# Mutating an antibody Fv against a bacterial FeS-binding protein

Target, a bacterial FeS-binding protein: MKKRIYLTYPKEQVKEPLLYHVGRLFKVVTNIRQASVSDKIGLVALELDGEPDEIDKAIKYLIDKGVKVEPIELDIIE

Starting Fv: VH: EVQLVESGGGLVQPGGSLRLSCAASGFTFSDYNMNWVRQAPGKGLEWVSYIKSNGSTIYYADSVKGRFTISRDNAKNSLYLQMNSLRAEDTAVYYCARDQILLKDGEPFAVIEYWGQGTLVTVSS VL: DIVMTQSPLSLPVTPGEPASISCRSSQSLRLSDVLTLLDWYLQKPGQSPQLLIYLVSDRASGVPDRFSGSGSGTDFTLKISRVEAEDVGVYYCMQDLFGITFGQGTRLEIK

Structure prediction before any mutation:
């Protein structure tokens, strides 16, 4: 299953360590689709590929680390 | 009872190739991420490569990129390292090592807990 | 890469005396309030490395309480309160915040 999400996190959060650990801790493949970072926030369009419960665990992990997670719903309507 | 047994080491000339194997037993191999770590004779530890439990994500140290290929066969409980274009500085004992996922106050993290015995690769003229 | 620097590189110790090994990282190893991703390994002569301490201060299973770890985001210490003969070997610190890198190793010897 593939799920696309937007991630917004504080600039003091190191984007690379969190994404690295998502890939290491859960049975998901992480693909960065688009990234931008400002002095105050980082925004990443991320694709997670894996079993639904592993994707849910990865998303919960990111939320627990203070990352705002928003689904990309345009692909779901099909 | 976790066991990791490396094999396939030996003497090879510079520019040659060698394939290392690691046989896993005593655990569900397909649930675990795996690493190769090497140690040159009389030297320290150097991480070489990593592969996710399902084979989807792979990392290499810069020193081996383009020359080494990590792979796994979960049906055979086996981890592999294909080493091409070998150089003298690749001479080392090669260990396979298993990640362990643990929790600290509900937060997950990984640690390398189990190591094999190692297999010696010697690259010499 | 995150560089890990150990000191001393060689540590001769009299049995029964304390020992202290320093490890410094080129950047903070803190991932969260709970997780600082610094581990210690011991490689005894002729053996594979074994996990000793993880997350700065947590002892691995079967590790005696004479081993303790401490430190902050970049500066870490492994202490042995009373060195025993079986503690001989090379001690490595390792980070896994981003990538995996080891310190150079500290060889502990009985003098």
């Amino acid at each position: 299953m593939k799920k696309r999400i937007y991630l917004t996190y504080p600039k003091e959060q190191v984007k690379e360590p969190l994404l690295y650990h998502v890939g290491r801790l859960f049975k998901v493949v992480t693909n960065i689709r688009q990234a931008s970072v400002s002095d105050k926030i980082g925004l990443v369009a991320l694709e997670l590929d894996g079993e639904p419960d592993e994707i849910d665990k990865a998303i919960k992990y990111l939320i627990d680390k203070g990352v705002k997670v928003e689904p990309i719903e345009l692909d779901i309507i099909e | 009872e976790v066991q990791l047994v490396e094999s396939g080491g030996g003497l090879v000339q510079p520019g040659g190739s060698l394939r290392l194997s690691c046989a896993a037993s005593g655990f569900t191999f397909s649930d675990y991420n795996m690493n190769w770590v090497r140690q040159a004779p009389g030297k320290g530890l150097e991480w070489v490569s990593y592969i996710k439990s399902n084979g989807s994500t792979i990392y290499y140290a810069d020193s081996v990129k383009g020359r080494f290929t990590i792979s796994r066969d979960n049906a055979k409980n086996s981890l592999y390292l294909q080493m091409n274009s070998l150089r003298a500085e690749d001479t080392a004992v090669y260990y396979c090592a298993r990640d362990q996922i643990l929790l600290k106050d509900g937060e997950p993290f990984a640690v390398i807990e189990y190591w094999g015995q190692g297999t010696l690769v010697t690259v010499s003229s | 890469d995150i560089v890990m620097t150990q000191s001393p590189l060689s540590l001769p110790v009299t049995p029964g005396e304390p020992a202290s090994i320093s490890c410094r990282s080129s950047q903070s190893l803190r991932l969260s309030d709970v997780l600082t991703l610094l581990d210690w390994y011991l490689q005894k002569p002729g053996q594979s490395p074994q996990l000793l301490i993880y997350l700065v201060s947590d002892r691995a299973s079967g590790v005696p309480d004479r081993f303790s770890g401490s430190g902050s985001g970049t500066d870490f210490t492994l202490k042995i309160s009373r060195v025993e003969a079986e503690d001989v070997g090379v001690y490595y610190c390792m980070q896994d915040l981003f990538g995996i890198t080891f310190g150079q190793g500290t060889r502990l010897e009985i003098k």

The site centred on a helical stretch of the target between Gln13 and Leu25, with the following loop, Phe26 to Val28, and nearby helical residues Tyr61 and Lys65. All structures and binding effects described here were computed, not measured. Numbering is sequential along each chain, and antibody residues are marked heavy or light. Each variant was compared with the template, the best design up to that point. Initially this was the starting Fv, which the model could not place reliably on the target.

## Heavy Asp31Leu and Pro108Ile, light Ser32Thr and Leu97Phe

This variant ranked lower and was dropped. Its mutations added hydrophobic bulk across four loops, but neither it nor the template had a dependable pose to explain the result.

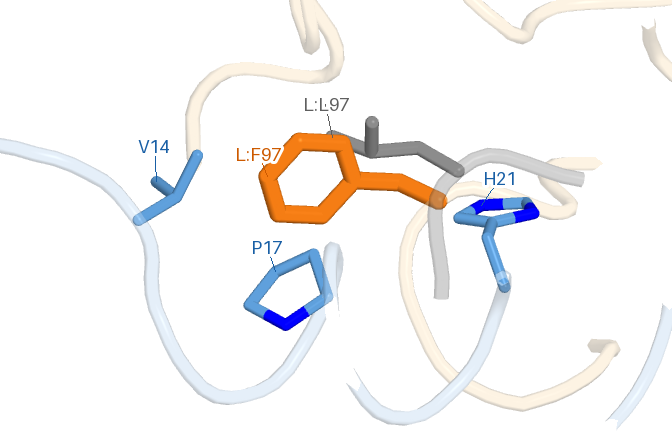
Light Leu97Phe is shown with the old side chain gray, the new one orange, and target Val14, Pro17 and His21 blue. The close-ups each come from a single predicted structure, whose polar contacts are dashed; only those that persist from model to model count as bonds in the text.

## Heavy Lys52Arg, Ser56Ala, Asp99Ala and Glu107Asp

Predicted binding was essentially unchanged by these CDR-H2 and CDR-H3 mutations, so the template stayed. The pose remained too uncertain to interpret.

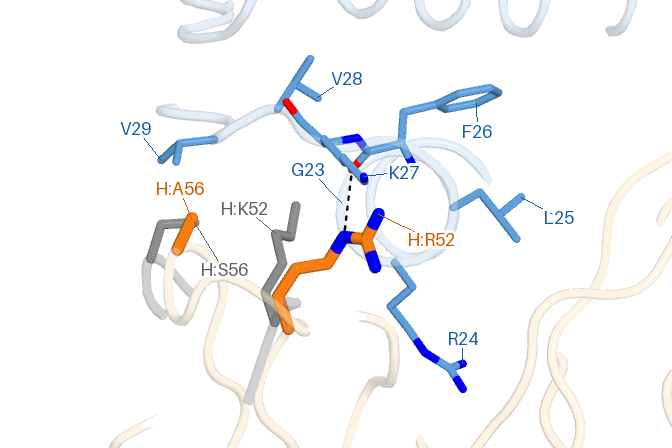
Heavy Lys52Arg and Ser56Ala appear beside target Gly23 to Val29.

## Heavy Ala110Ser, light Leu97Tyr

The pair was predicted to boost binding and became the template. A credible pose emerged, in which light Tyr97 of CDR-L3 lay against target Pro17 and hydrogen-bonded through its backbone to target His21. Heavy Ser110 in CDR-H3 only grazed target Arg24 and Leu25. Aromatic rings stack well on proline, which makes the tyrosine a plausible contributor, though neither mutation was tested alone.

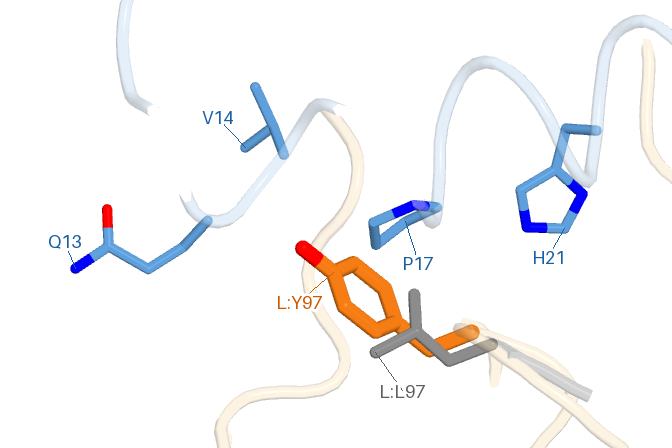
Light Leu97Tyr is shown with target Gln13, Val14, Pro17 and His21.

## Heavy Asn54Asp and Phe109Tyr

This variant ranked higher, and both mutations were carried forward. Before and after, heavy position 54 merely brushed target Lys27, as heavy position 109 did target Leu25. Packing was lost between heavy Lys52 and target Phe26, and between light Leu37 and target His21. An aspartate near a lysine may offer electrostatic attraction, but the contacts did not explain the gain.

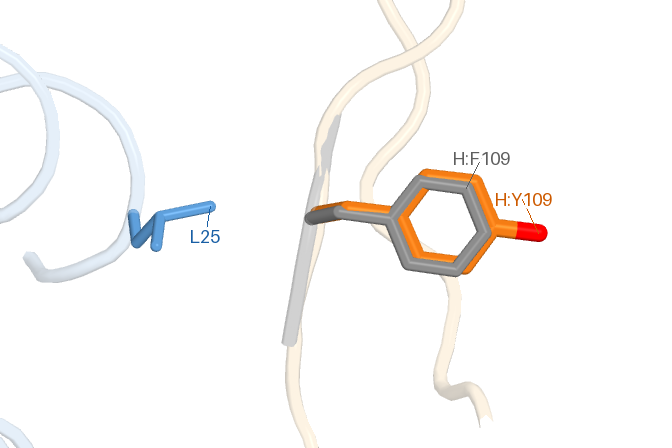
Heavy Phe109Tyr appears beside target Leu25.

## Heavy Asn33Trp

By the model, this variant was far less likely to bind, and it was discarded. Heavy Asn33 in CDR-H1 had hydrogen-bonded to the backbone of target Arg24; with tryptophan, no reliable pose remained. The large ring probably could not fit where a small amide approached the target's main chain.

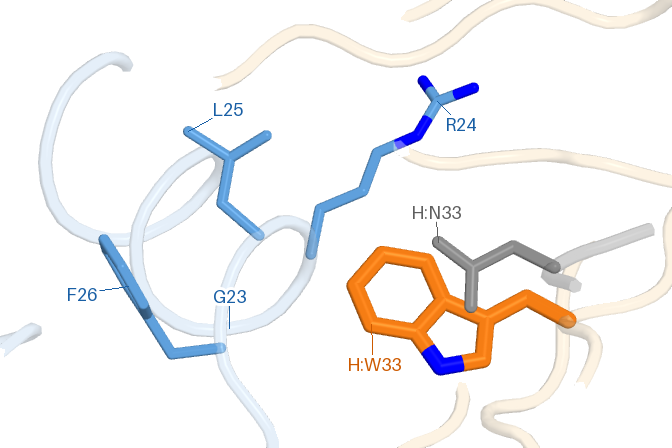
Heavy Asn33Trp is shown with target Gly23 to Phe26.

## Heavy Ser53Glu and Thr57Val, light Ser32Thr and Tyr97Ser

These mutations were predicted to weaken binding sharply and were not kept. The pose became uncertain. Light Tyr97 had rested on target Pro17, whereas the other replaced residues made only glancing contacts, so removal of the ring was the likeliest cause.

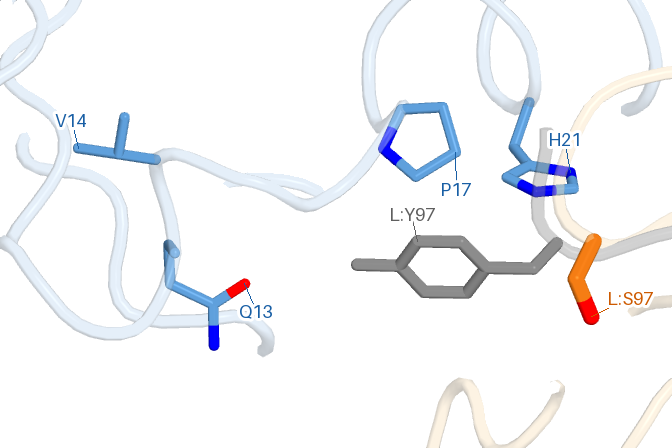
Light Tyr97Ser appears with target Gln13, Val14, Pro17 and His21.

## Heavy Asn33Gly and Ser110Pro

The variant ranked lower, leaving the template in place. Heavy Pro110 gained packing against target His21 and Arg24, and light Leu31 reached target Leu18. Heavy Gly33, however, lost the hydrogen bond to the target Arg24 backbone, which may have outweighed those additions.

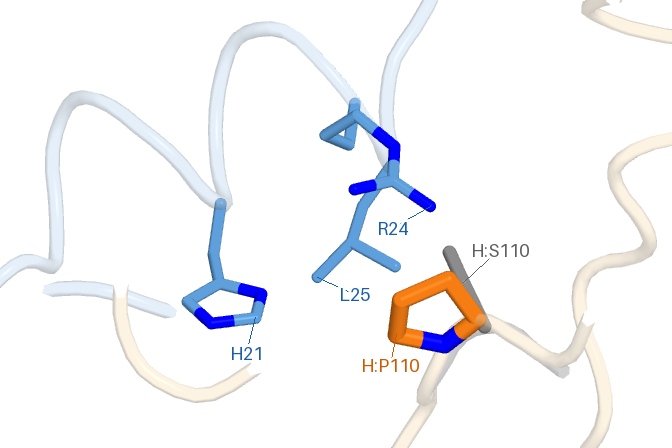
Heavy Ser110Pro is shown with target His21, Arg24 and Leu25.

## Heavy Tyr59Asn, light Tyr97Ser

Predicted binding diminished greatly, and the pair was dropped. Heavy Tyr59 in CDR-H2 had lain against target Tyr20 and Arg24, and light Tyr97 against target Pro17. With small polar residues replacing both rings, the model could no longer place the Fv, suggesting that aromatic cover of this helix mattered.

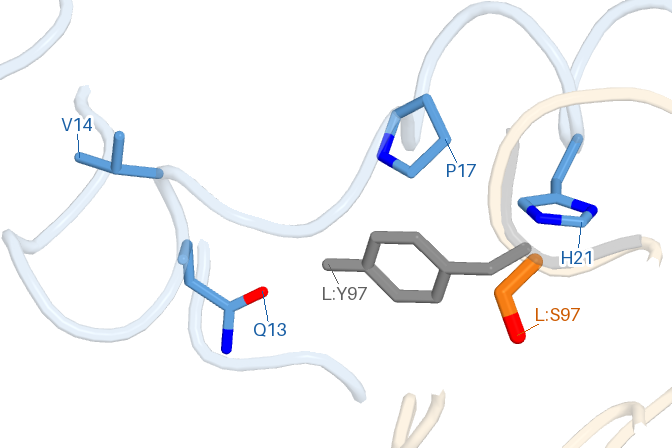
Light Tyr97Ser is drawn beside target Gln13, Val14, Pro17 and His21.

## Heavy Lys52Arg, Tyr109Phe and Ser110Ala, light Gly99Leu

This combination ranked about level with the template and was not adopted. Heavy Arg52 kept lysine's hydrogen bonds to the backbone of target Gly23, Phe26 and Val28 and added packing along that loop. Light Leu99 met target Tyr20 and heavy Thr57 met target Gly23, while heavy Tyr59 lost its packing with target Arg24. Heavy positions 109 and 110 stayed peripheral, but both mutations reversed earlier accepted ones, so gains and losses may have cancelled.

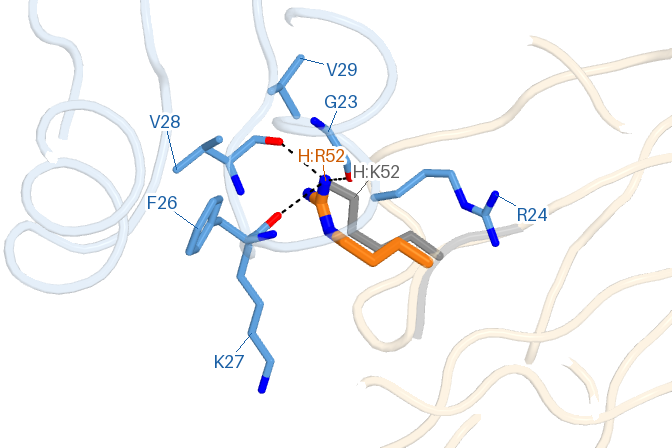
Heavy Lys52Arg appears with target Gly23, Arg24 and Phe26 to Val29.

## Heavy Pro108Met, light Tyr97Ser

The model judged this variant much less likely to bind, and it was set aside. Heavy Pro108 in CDR-H3 had nestled against target Leu25 and Tyr61, and the new pose was unreliable. Every variant carrying light Tyr97Ser lost its pose, so the methionine's own effect could not be separated.

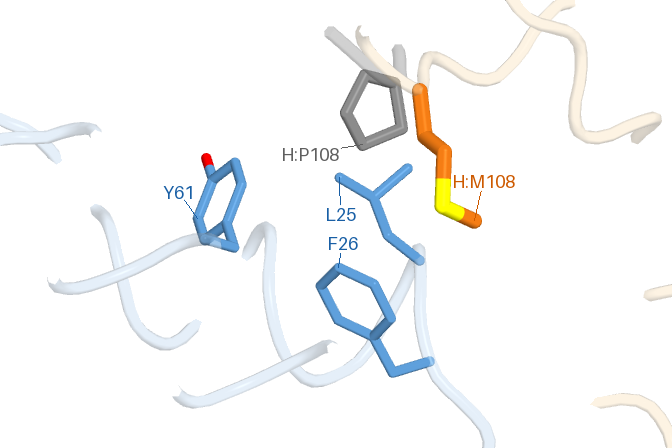
Heavy Pro108Met is shown with target Leu25, Phe26 and Tyr61.

## Heavy Tyr109Leu, light Leu37Tyr, Asp96Tyr and Gly99Ile

Together these were predicted to diminish binding, and none was kept. Replacing light Asp96 in CDR-L3 removed a salt bridge to target Arg24 and a hydrogen bond to target Tyr20. Light Ile99 packed against that tyrosine but lacked glycine's backbone hydrogen bond to it. Light Tyr37 pressed more closely on target His21, and heavy Leu109 remained marginal. The added packing apparently did not repay the lost polar contacts.

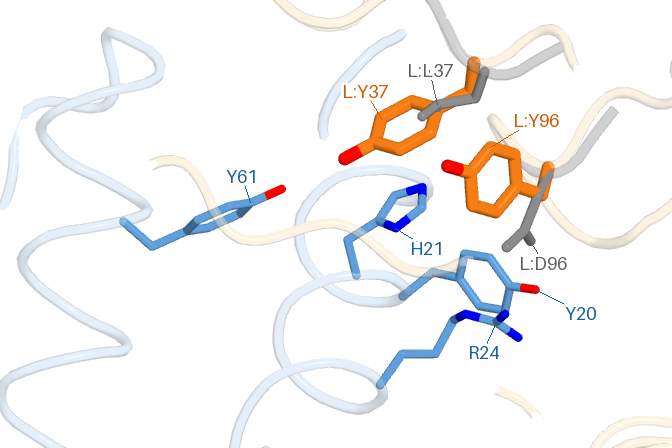
Light Asp96Tyr and Leu37Tyr appear with target Tyr20, His21, Arg24 and Tyr61.

## Light Gly99Leu

Alone, this mutation was predicted to strengthen binding greatly, and it entered the template. Light Leu99 retained the backbone hydrogen bond to target Tyr20 and laid a hydrophobic side chain against that residue, where glycine had offered none. Elsewhere, heavy Lys52 gained packing with target Gly23, heavy Thr57 hydrogen-bonded to that glycine's backbone, and heavy Ser110 hydrogen-bonded to target Arg24. Filling the space beside the tyrosine may have seated the whole Fv better, a benefit that its earlier companion mutations had presumably masked.

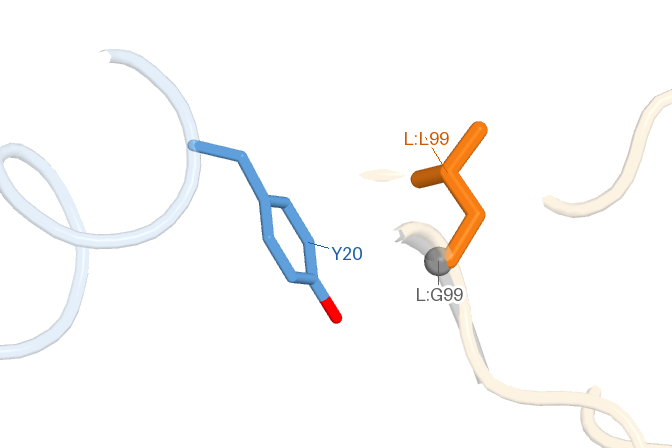
Light Gly99Leu is shown beside target Tyr20.

## Heavy Tyr50Trp

The ranking hardly moved, and tyrosine stayed. Either ring at this CDR-H2 position lay against target Arg24. Tryptophan added no new partner, and heavy Lys52 and Thr57 lost their newly gained contacts with target Gly23 at no evident cost.

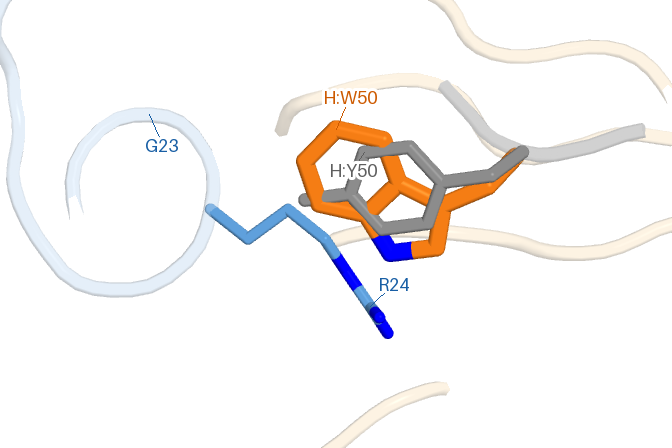
Heavy Tyr50Trp appears with target Gly23 and Arg24.

## Heavy Lys52Arg, Thr57Val and Glu107Asp, light Leu35Thr

This variant was more likely to bind, by the model, and became the template. Heavy Arg52 preserved the hydrogen bonds to the target backbone, while its packing shifted from target Gly23 to Lys27. Heavy Val57 stayed against target Gly23 without threonine's hydrogen bond. Heavy Asp107 kept the salt bridge to target Lys65, and light Thr35 in CDR-L1 hydrogen-bonded to the same lysine, where leucine had made no lasting contact. Light Leu31 moved from that lysine to target Pro17 and Leu18, and light Leu37 regained target His21. A better match of polar and nonpolar partners may explain the gain, but no single mutation could be credited.

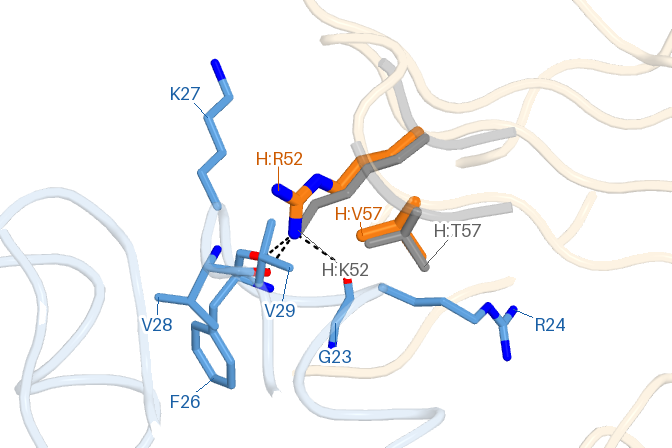
Heavy Lys52Arg and Thr57Val are shown with target Gly23, Arg24 and Phe26 to Val29.

## Heavy Arg52Gln, light Tyr97Phe

Weaker binding was predicted, so the template held. The shorter, neutral heavy Gln52 still bonded to the backbone of target Gly23 and Phe26 but missed Val28. Light Phe97 kept target Pro17 and added Val14, yet without a hydroxyl it lost the hydrogen bond that tyrosine now made to the target Gln13 backbone. Either loss could have contributed.

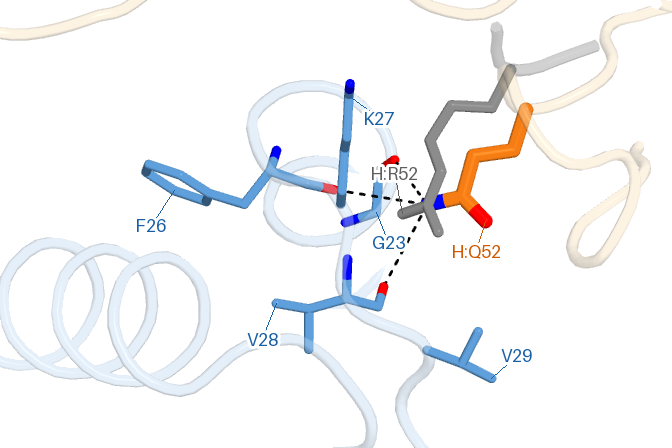
Heavy Arg52Gln appears with target Gly23 and Phe26 to Val29.

## Heavy Arg52Gln, light Phe98Val

This pair ranked lower and was dropped. Heavy Gln52 again missed target Val28. Light Phe98 had spanned target Glu16, Pro17 and Tyr20, whereas valine reached only the proline. Both glutamine variants also lost packing between heavy Pro108 and target Phe26, which cast suspicion on the shared mutation without isolating it.

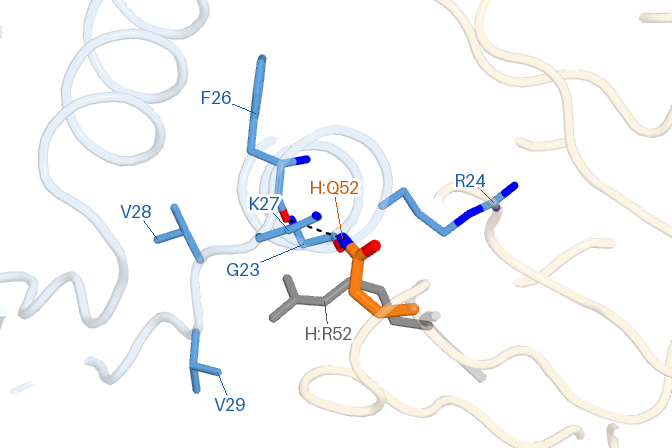
Heavy Arg52Gln is drawn beside target Gly23, Arg24 and Phe26 to Val29.

## Heavy Ser110Glu, light Asp96Glu

The model found this variant about as likely to bind as the template, which was retained. Heavy Glu110 gained packing and a salt bridge with target Arg24, while light Glu96 lost aspartate's bridge to that arginine and its hydrogen bond to target Tyr20. The arginine's acidic partner thus switched chains, apparently an even trade.

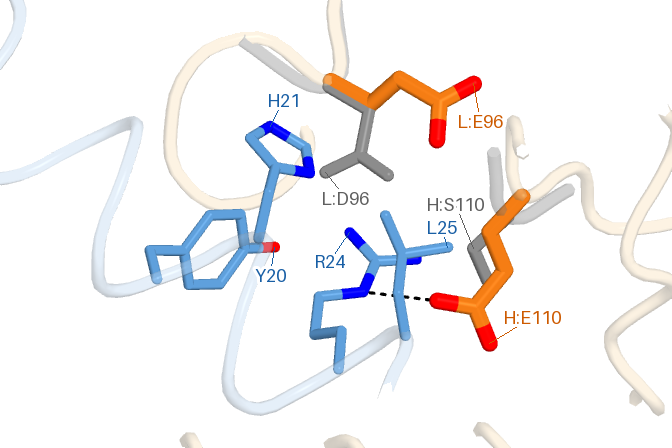
Light Asp96Glu and heavy Ser110Glu appear with target Tyr20, His21, Arg24 and Leu25.

## The resulting Fv

The best design carried heavy Lys52Arg, Asn54Asp, Thr57Val, Glu107Asp, Phe109Tyr and Ala110Ser, with light Leu35Thr, Leu97Tyr and Gly99Leu. It ranked far higher than the start, although its predicted interface was only moderately confident.

Final Fv: VH: EVQLVESGGGLVQPGGSLRLSCAASGFTFSDYNMNWVRQAPGKGLEWVSYIRSDGSVIYYADSVKGRFTISRDNAKNSLYLQMNSLRAEDTAVYYCARDQILLKDGDPYSVIEYWGQGTLVTVSS VL: DIVMTQSPLSLPVTPGEPASISCRSSQSLRLSDVTTLLDWYLQKPGQSPQLLIYLVSDRASGVPDRFSGSGSGTDFTLKISRVEAEDVGVYYCMQDYFLITFGQGTRLEIK

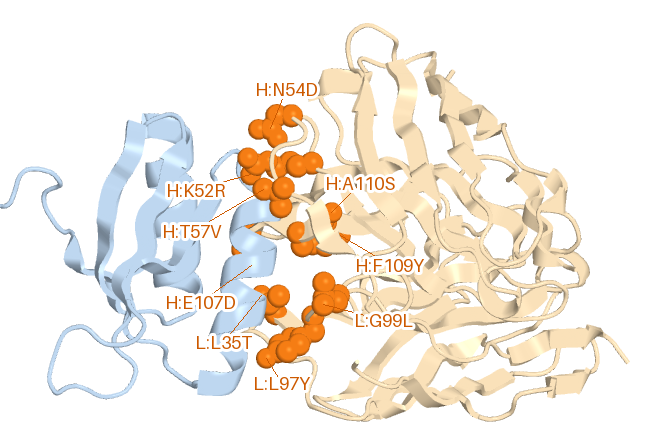
The final complex shows the target in pale blue, the Fv in pale orange and the mutated side chains as orange spheres.

## What this target wants from a binder

The predictions favored a CDR-L3 fitted closely to the target helix: light Tyr97 against target Pro17, light Phe98 reaching target Glu16, Pro17 and Tyr20, and light Leu99 against target Tyr20. The leucine had the clearest individual support. Target Arg24 was served by an acidic partner such as light Asp96, rings at heavy positions 50 and 59, and the small amide of heavy Asn33 at its backbone.

Around this core, with less direct evidence, the model favored a long, basic hydrogen-bond donor at heavy position 52 for the target loop's backbone, and acidic or polar partners for target Lys65 at heavy 107 and light 35. Heavy Pro108 covered target Leu25, Phe26 and Tyr61.

The predictions argued most strongly against tryptophan at heavy 33 and variants with serine at light 97. They also disfavored combinations that put glutamine at heavy 52, shrank interface rings, or gained packing at the expense of the polar contacts to target Arg24.